# Editing an antibody Fv against thioredoxin

Target, thioredoxin from Eubacteriales: MIEEIKNSEEFENEIKSNAIVFADFYATWCMPCKMMSGIIDEIAKEHQEVKFIKIDVDQNTELAIKYNVMSIPTMIIFKNGNTSKTFIGVTDKSEIIAEF

Starting Fv, numbered sequentially along each chain: VH: QVQLVQSGAEVRKPGASVTVSCKTSGYTFLFGFDVWVRQAPGQGLEWMGVIFPGSGTSYFAQKFKGRVTLTRDTSTSTVFMELSSLRSDDTAIYYCARQVLLLPGAEEGGERFFWGQGTLVTVSS VL: DIVMTQSPLSLPVTPGEAASISCRSSQSLEDEYGDDSLDWYLQKPGQSPQLLIYLNSKPYTGVPHRFSGSGSGTEFTLKISRVEAEDVGVYYCMQSSTTLTFGQGTKVEIK

Modelled complex:
Amino acid sequence: MIEEIKNSEEFENEIKSNAIVFADFYATWCMPCKMMSGIIDEIAKEHQEVKFIKIDVDQNTELAIKYNVMSIPTMIIFKNGNTSKTFIGVTDKSEIIAEF
Amino acid sequence: QVQLVQSGAEVRKPGASVTVSCKTSGYTFLFGFDVWVRQAPGQGLEWMGVIFPGSGTSYFAQKFKGRVTLTRDTSTSTVFMELSSLRSDDTAIYYCARQVLLLPGAEEGGERFFWGQGTLVTVSS
Amino acid sequence: DIVMTQSPLSLPVTPGEAASISCRSSQSLEDEYGDDSLDWYLQKPGQSPQLLIYLNSKPYTGVPHRFSGSGSGTEFTLKISRVEAEDVGVYYCMQSSTTLTFGQGTKVEIK
Repeated sequence: MIEEIKNSEEFENEIKSNAIVFADFYATWCMPCKMMSGIIDEIAKEHQEVKFIKIDVDQNTELAIKYNVMSIPTMIIFKNGNTSKTFIGVTDKSEIIAEF
Repeated sequence: QVQLVQSGAEVRKPGASVTVSCKTSGYTFLFGFDVWVRQAPGQGLEWMGVIFPGSGTSYFAQKFKGRVTLTRDTSTSTVFMELSSLRSDDTAIYYCARQVLLLPGAEEGGERFFWGQGTLVTVSS
Repeated sequence: DIVMTQSPLSLPVTPGEAASISCRSSQSLEDEYGDDSLDWYLQKPGQSPQLLIYLNSKPYTGVPHRFSGSGSGTEFTLKISRVEAEDVGVYYCMQSSTTLTFGQGTKVEIK
């Protein structure tokens, strides 16, 4: 359901190819990221019109820099290739859904 | 350089409340998250809860639900831990710790916790 | 809550000896990313805790190579290949799945 992004080319392809993209920037050592992952899984089951991707910031430092990801988890909604909304930290499901 | 500076030692009677502050500098306050841990004399470390300064959202260990409150003041870059209905076994050193994502570069992946100096809270009659 | 159980609780060592500390969790610590959410901390006397090993086996920046972590699932070990005087203190394992839980601590001291 949630696709792991391996590099910048894959990331850019997903943003270009989908009307709405929800990107989860995380790290494997981050406990709050694990809290958020459960919420994201629920949302993804209910909103198949949105492409959900996840990005390990330790493996994708160039992407983290490009999108100014300074804290984790950071989630970014892209609409038609453009940044629409950024969430920093564990965020309620209803707040996220409101921005689709 | 990230620094966490905690408020000074406190003495309280059973049944009272105490608030410990933790001021952050050297990193953007809204980024990262803060955990609170305590250590009773001669005992191990015990997690109390976590707060996300960006959203103000907090989560607590089950043992402390209903007695601990975590809040923040973004204008002073400070997190506050309040523990209510104090008991003598709440005597402990209370630590705040902040996890941050350091800017990408030479650092390997992993946890990046910075710890406050600790605040002794003594609960005695 | 996940219970973390350390052994031994007290570990007197002679400098230059190896030391081994065990940590057991009440349930698997393997996370959704395939890593074990298990960290090791050292609290030297009078100091705040400091991170040694994260995700079971990854050394934190600047940690000497004599420290290593191993194990999986519910059983984990911290090894110190040659204990030095500066290694005295209390060692804690900590799980970091969706909550945080510390083991009881292992006091390492020079005998």

All structures and binding outcomes here are computed predictions, not measurements.

Mutant 1. With heavy G110F and light D31T/T98L, would the binder hold the target more firmly? Prediction: No, about as firmly as the starting design, which remains the baseline. Light T31 still lies against target K34 but lacks the aspartate's salt bridge. Light L98 packs against target M35, while heavy F110 finds no lasting partner. New hydrophobic contact may offset the lost charge pair.

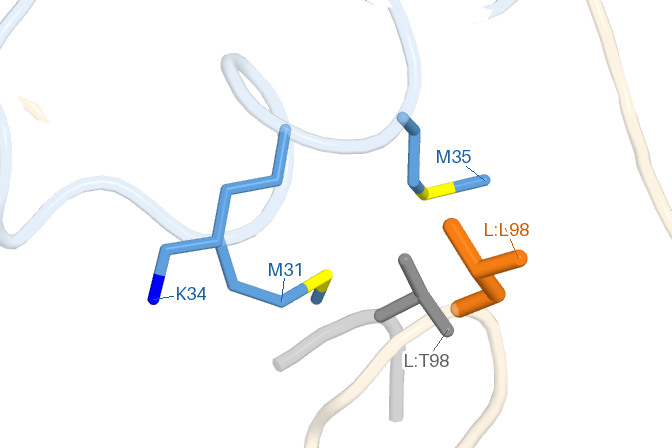
Light T98L beside target M31, K34 and M35, with the old side chain gray, the new one orange and target residues blue. The close-ups each come from a single predicted structure, whose polar contacts are dashed; a bond that most other predictions lack is treated as absent in the text.

Mutant 2. Does heavy G32Q/P104Y make this a weaker binder? Prediction: Yes, far weaker. In the baseline, heavy G32 has a backbone hydrogen bond to target S71, and heavy P104 has no stable contact. The mutant cannot be placed reliably on the target. Glutamine may crowd a close approach that glycine allows, but either edit could be responsible.

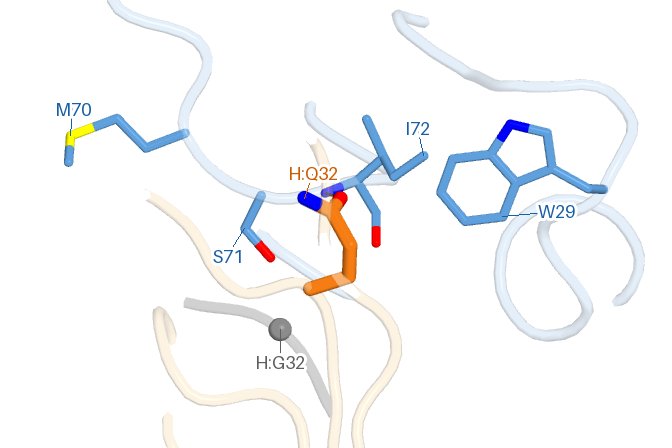
Heavy G32Q with target W29, M70, S71 and I72.

Mutant 3. Any binding penalty from heavy Y27A? Prediction: None, and no bonus either. Neither side chain at this CDR-H1 position engages the target. Elsewhere, heavy F31 loses target M70 and I88, while heavy L101 and L103 gain contacts that may compensate. The baseline stays.

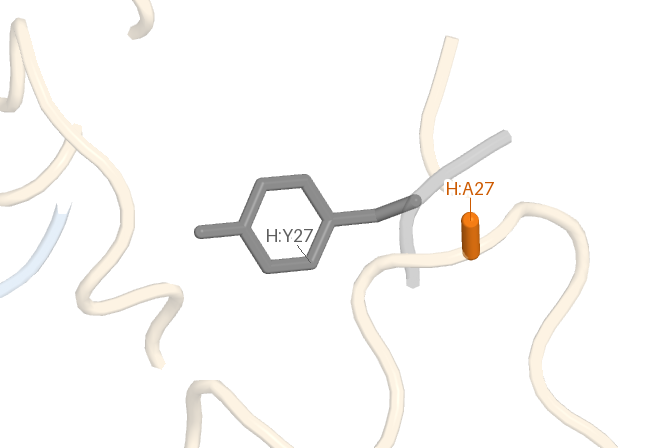
Heavy Y27A, with the old binder laid onto the new pose and no target residue near enough to draw.

Mutant 4. Would light L100R give a firmer hold? Prediction: No, about the same as before. Leucine and arginine both merely graze target M31 from CDR-L3, suggesting that the position is too peripheral for the added charge to matter. The edit is dropped.

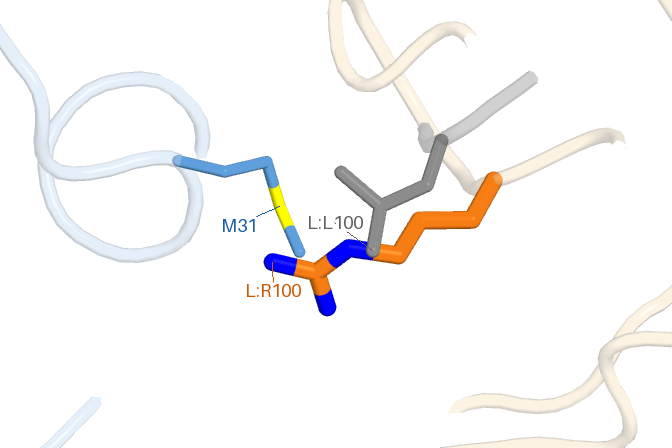
Light L100R with target M31.

Mutant 5. Does heavy G110R weaken the binder? Prediction: Not weaker; stronger, in fact. Glycine at this CDR-H3 position only brushes target W29, whereas arginine packs against it and forms a salt bridge with target D58. A long side chain with a positive tip plausibly suits an aromatic ring beside an acid. Main-chain hydrogen bonds also appear from heavy L101 to target I72 and from heavy L103 to target M70. This becomes the baseline.

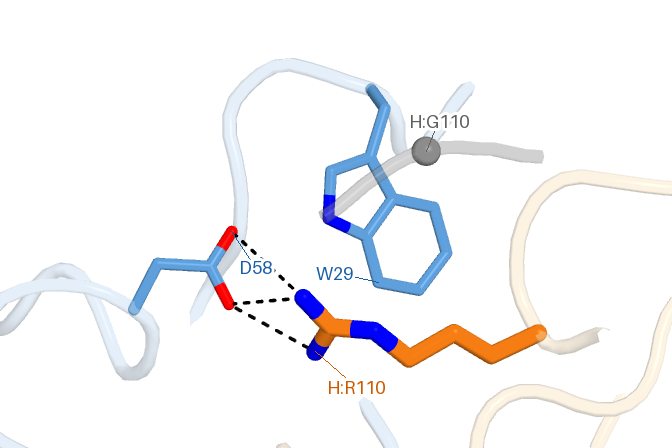
Heavy G110R with target W29 and D58, the old binder laid onto the new pose.

Mutant 6. Any binding penalty from light S96R/S97Q? Prediction: None, nor any gain. Light R96 keeps serine's contact with target M31 and adds a hydrogen bond to the backbone of target W29, while light Q97 stays marginal. However, heavy E111 and light Y54 both lose target W29, so the changes may cancel. The baseline stands.

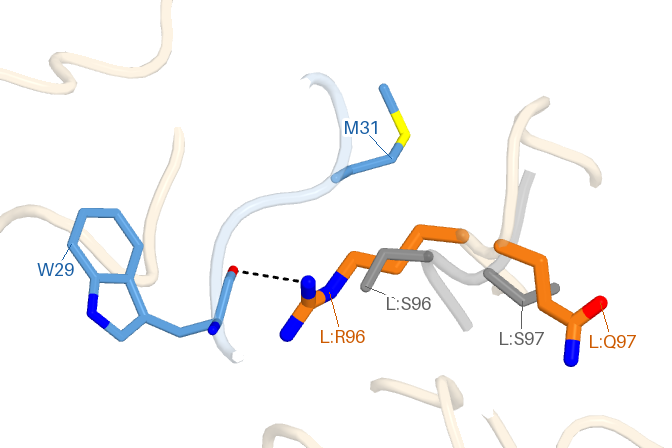
Light S96R/S97Q with target W29 and M31.

Mutant 7. With light Y33K, would the binder hold on more firmly? Prediction: No, about as firmly as before. The CDR-L1 tyrosine rests against target Y26 and T28. Lysine keeps target T28, hydrogen-bonds to target Y26 and forms salt bridges with target E4 and D56. Light D31 meanwhile loses its bridge to target K34, perhaps offsetting the new ones. Tyrosine is retained.

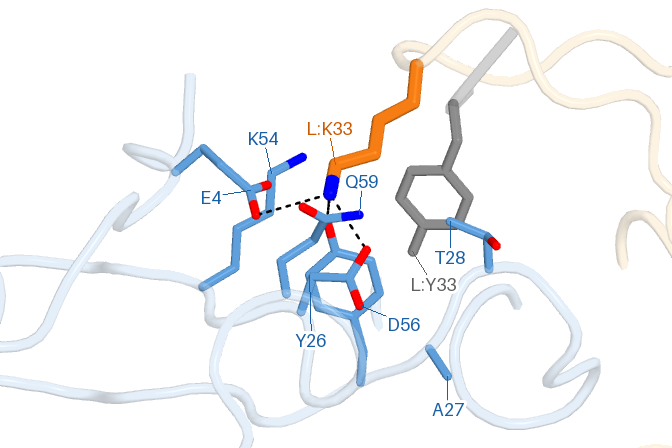
Light Y33K among target residues including E4, Y26, T28, K54 and D56.

Mutant 8. Does light Y54F/S97R/T98V make a weaker binder? Prediction: Yes, a weaker one. Light Y54, a framework residue, leans on target W29, a contact that phenylalanine does not keep. Light positions 97 and 98 lose their faint contacts with target M31, K34 and M35. The missing hydroxyl or a positive charge near target K34 could contribute, though neither is tested alone. All three edits are dropped.

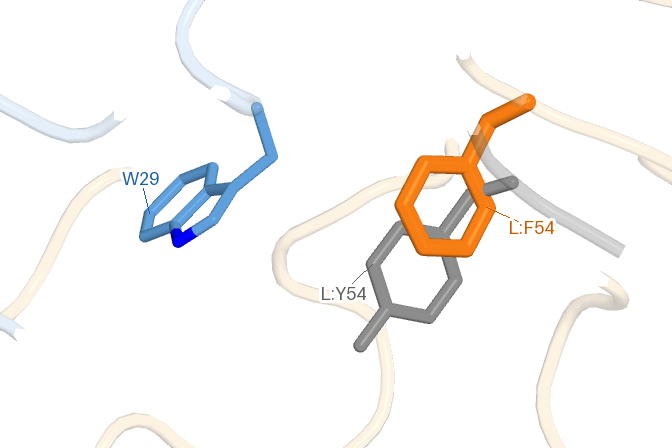
Light Y54F with target W29.

Mutant 9. Any binding penalty from heavy L102D with light D35I? Prediction: None; it is a bonus. Light I35 packs against target T28, which aspartate hardly reaches, and light Y33 gains a hydrogen bond to target K54. Heavy position 102 only skims target M70 and S71 before and after. Isoleucine may suit the threonine's methyl group, but the gain belongs to the pair, and both edits join the baseline.

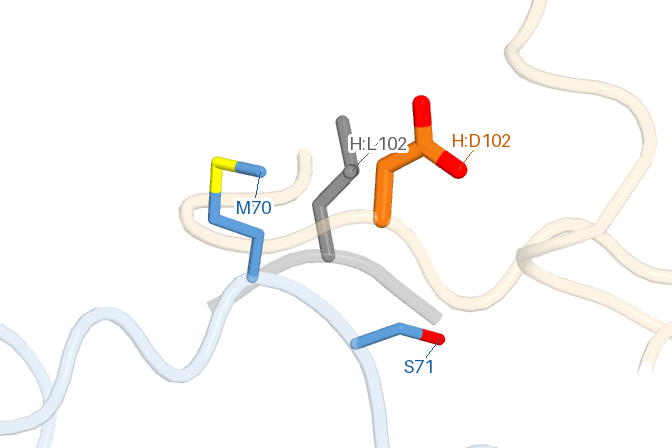
Heavy L102D with target M70 and S71.

Mutant 10. Would heavy G54A/L101Q/E111M tighten the hold? Prediction: Yes, the binder holds more firmly. Heavy A54 in CDR-H2 adds a methyl group against target I88, and heavy M111 meets target W29 as glutamate does. Heavy Q101 trades leucine's packing with target P32 and I72, and a backbone hydrogen bond to target S71, for glancing contacts. The other edits may therefore be masking a cost. All three carry forward.

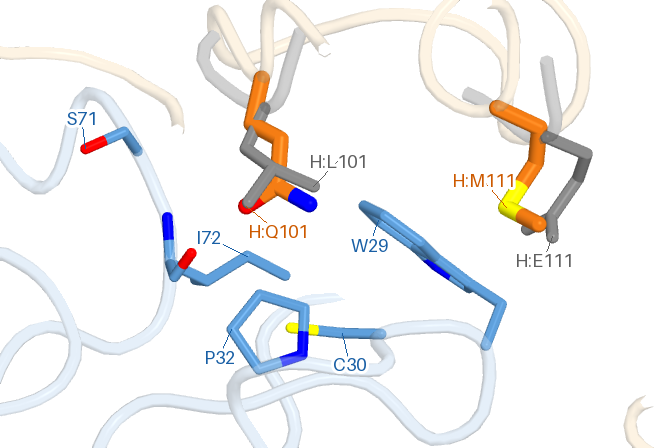
Heavy L101Q/E111M with target W29, C30, P32, S71 and I72.

Mutant 11. Does light I35A/T98H weaken binding? Prediction: Yes, it is weaker. Light A35 loses isoleucine's contact with target T28, and light H98 loses threonine's slight touch on target M31 and M35. The pose shifts, with CDR-H2 gaining contacts as heavy F31 leaves target S71 and I88. This fits a need for bulk at light position 35, although the histidine could also be responsible. The baseline is unchanged.

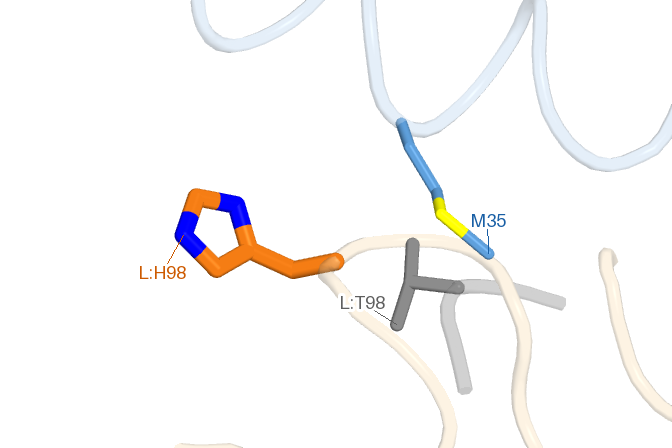
Light T98H with target M35.

Mutant 12. Any binding penalty from heavy Q101L with light S97D? Prediction: None; binding improves. The restored heavy L101 sits against target W29 and P32 and regains the backbone hydrogen bond to target S71, consistent with a nonpolar side chain suiting those rings. Light D97 only grazes target K34 but offers a complementary charge. Light E32 also gains a salt bridge with target K54. The edits share the credit and enter the baseline.

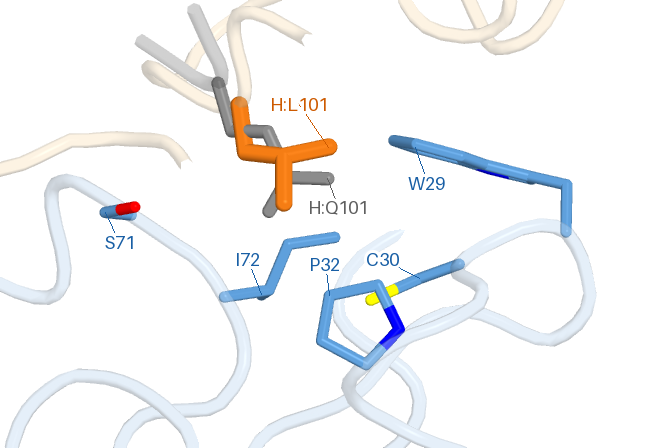
Heavy Q101L with target W29, C30, P32, S71 and I72.

Mutant 13. On this baseline, would light Y33K give a firmer hold? Prediction: No, a less firm one. Lysine makes the same contacts as in mutant 7, including salt bridges with target E4 and D56. The tyrosine it replaces, however, now also hydrogen-bonds to target K54. Losing that bond may explain why a previously neutral edit has a cost here. Tyrosine stays.

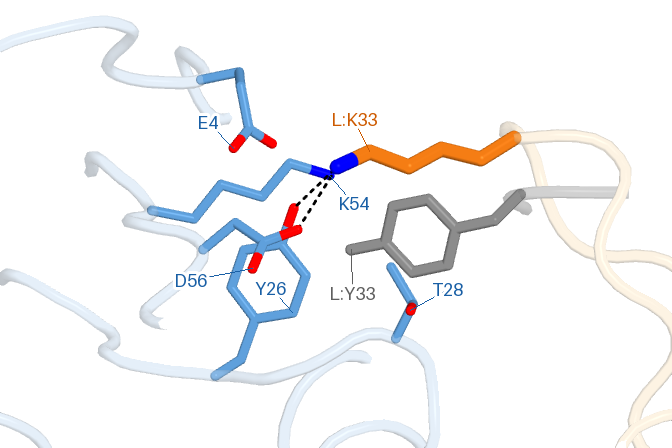
Light Y33K with target E4, Y26, T28, K54 and D56.

Mutant 14. Does heavy L103W make this a weaker binder? Prediction: No, a stronger one. Leucine in CDR-H3 contacts target V57, V69, M70 and S71. Tryptophan keeps the main-chain hydrogen bond with target M70 and extends the packing to target T61, A64, I65 and I72. Its broad ring appears to fill a largely hydrophobic patch that leucine only partly covers. This becomes the baseline.

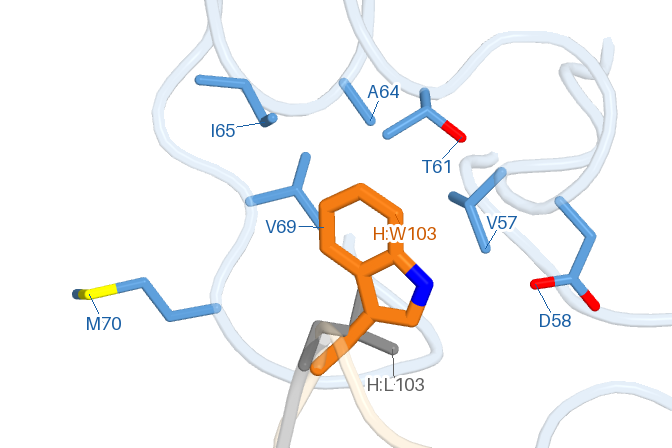
Heavy L103W with target V57, D58, T61, A64, I65, V69 and M70.

Mutant 15. Any binding penalty from light D97L? Prediction: Yes, a large one. Both side chains scarcely reach target K34, so direct contacts do not explain its size. Elsewhere, light Y33 loses its hydrogen bonds to target Y26 and K54, and heavy W103 loses target I72. Aspartate may help through longer-range attraction or by supporting the loop's shape, and it is retained.

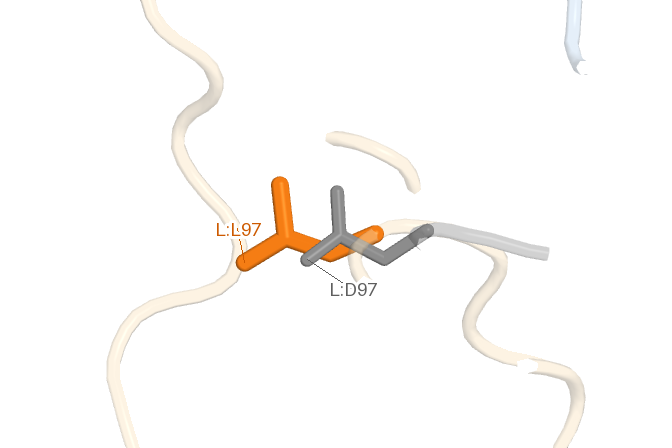
Light D97L, with no target residue near enough to draw.

Mutant 16. With heavy L101V and light E32W, would the binder hold on more firmly? Prediction: No, far less firmly. Heavy V101 packs against target P32 and I72 but loses the backbone hydrogen bond to target S71, and nearby heavy W103 loses target S71 and I72. Light W32 exchanges a salt bridge with target K54 for packing against target I2, S37 and K54. Either a disturbed CDR-H3 or the missing charge pair could account for the drop. Neither edit is kept.

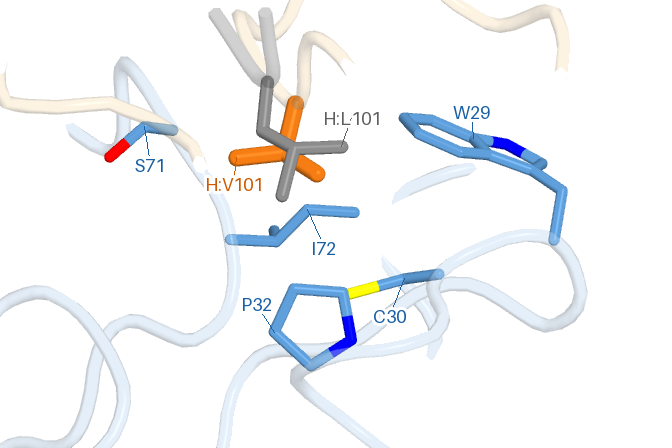
Heavy L101V with target W29, C30, P32, S71 and I72.

The best design overall is mutant 14, which carries heavy G54A/L102D/L103W/G110R/E111M and light D35I/S97D. It is predicted to bind far better than the starting Fv, and its interface is modelled with confidence.

Final sequence: VH: QVQLVQSGAEVRKPGASVTVSCKTSGYTFLFGFDVWVRQAPGQGLEWMGVIFPASGTSYFAQKFKGRVTLTRDTSTSTVFMELSSLRSDDTAIYYCARQVLDWPGAEEGRMRFFWGQGTLVTVSS VL: DIVMTQSPLSLPVTPGEAASISCRSSQSLEDEYGIDSLDWYLQKPGQSPQLLIYLNSKPYTGVPHRFSGSGSGTEFTLKISRVEAEDVGVYYCMQSDTTLTFGQGTKVEIK

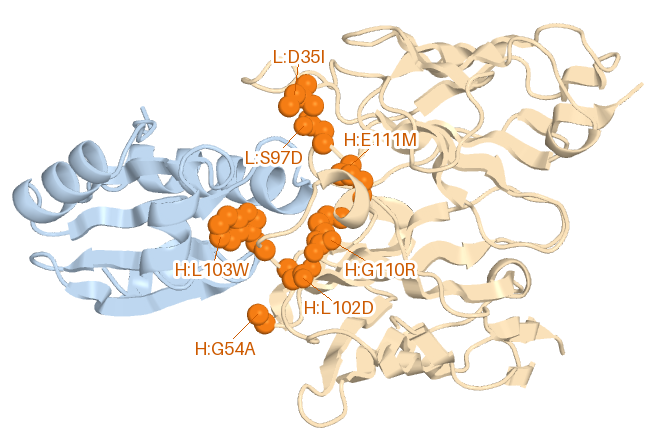
The whole final complex, with the target pale blue, the binder pale orange and side chains that differ from the start as orange spheres.

On the heavy chain, the predictions favor hydrophobic packing supported by backbone hydrogen bonds to target M70, S71 and I72. Heavy 103 does best with a large aromatic against the patch around target V57, I65 and V69, and leucine appears to suit heavy 101, beside target P32. Heavy 110 favors arginine against target W29, although its salt bridge with target D58 is absent from the final model. Heavy F31, F33, F52 and Y59 supply aromatic packing, and heavy A54 adds a small contact with target I88.

On the light chain, the predictions favor acids near the target's lysines: light D31 and D97 near target K34, and light E32 at target K54. They also favor tyrosine at light 33 and isoleucine at light 35, both against target T28, though light 31, 32 and 35 are only ever edited in combinations.

The predictions argue most directly against leucine at light 97, and against lysine at light 33 once tyrosine there bonds to target K54. Combined edits also suggest caution about enlarging heavy G32, shrinking light I35, or replacing heavy L101 and light E32 together. Extra contacts do not reliably improve predicted binding when they displace existing ones.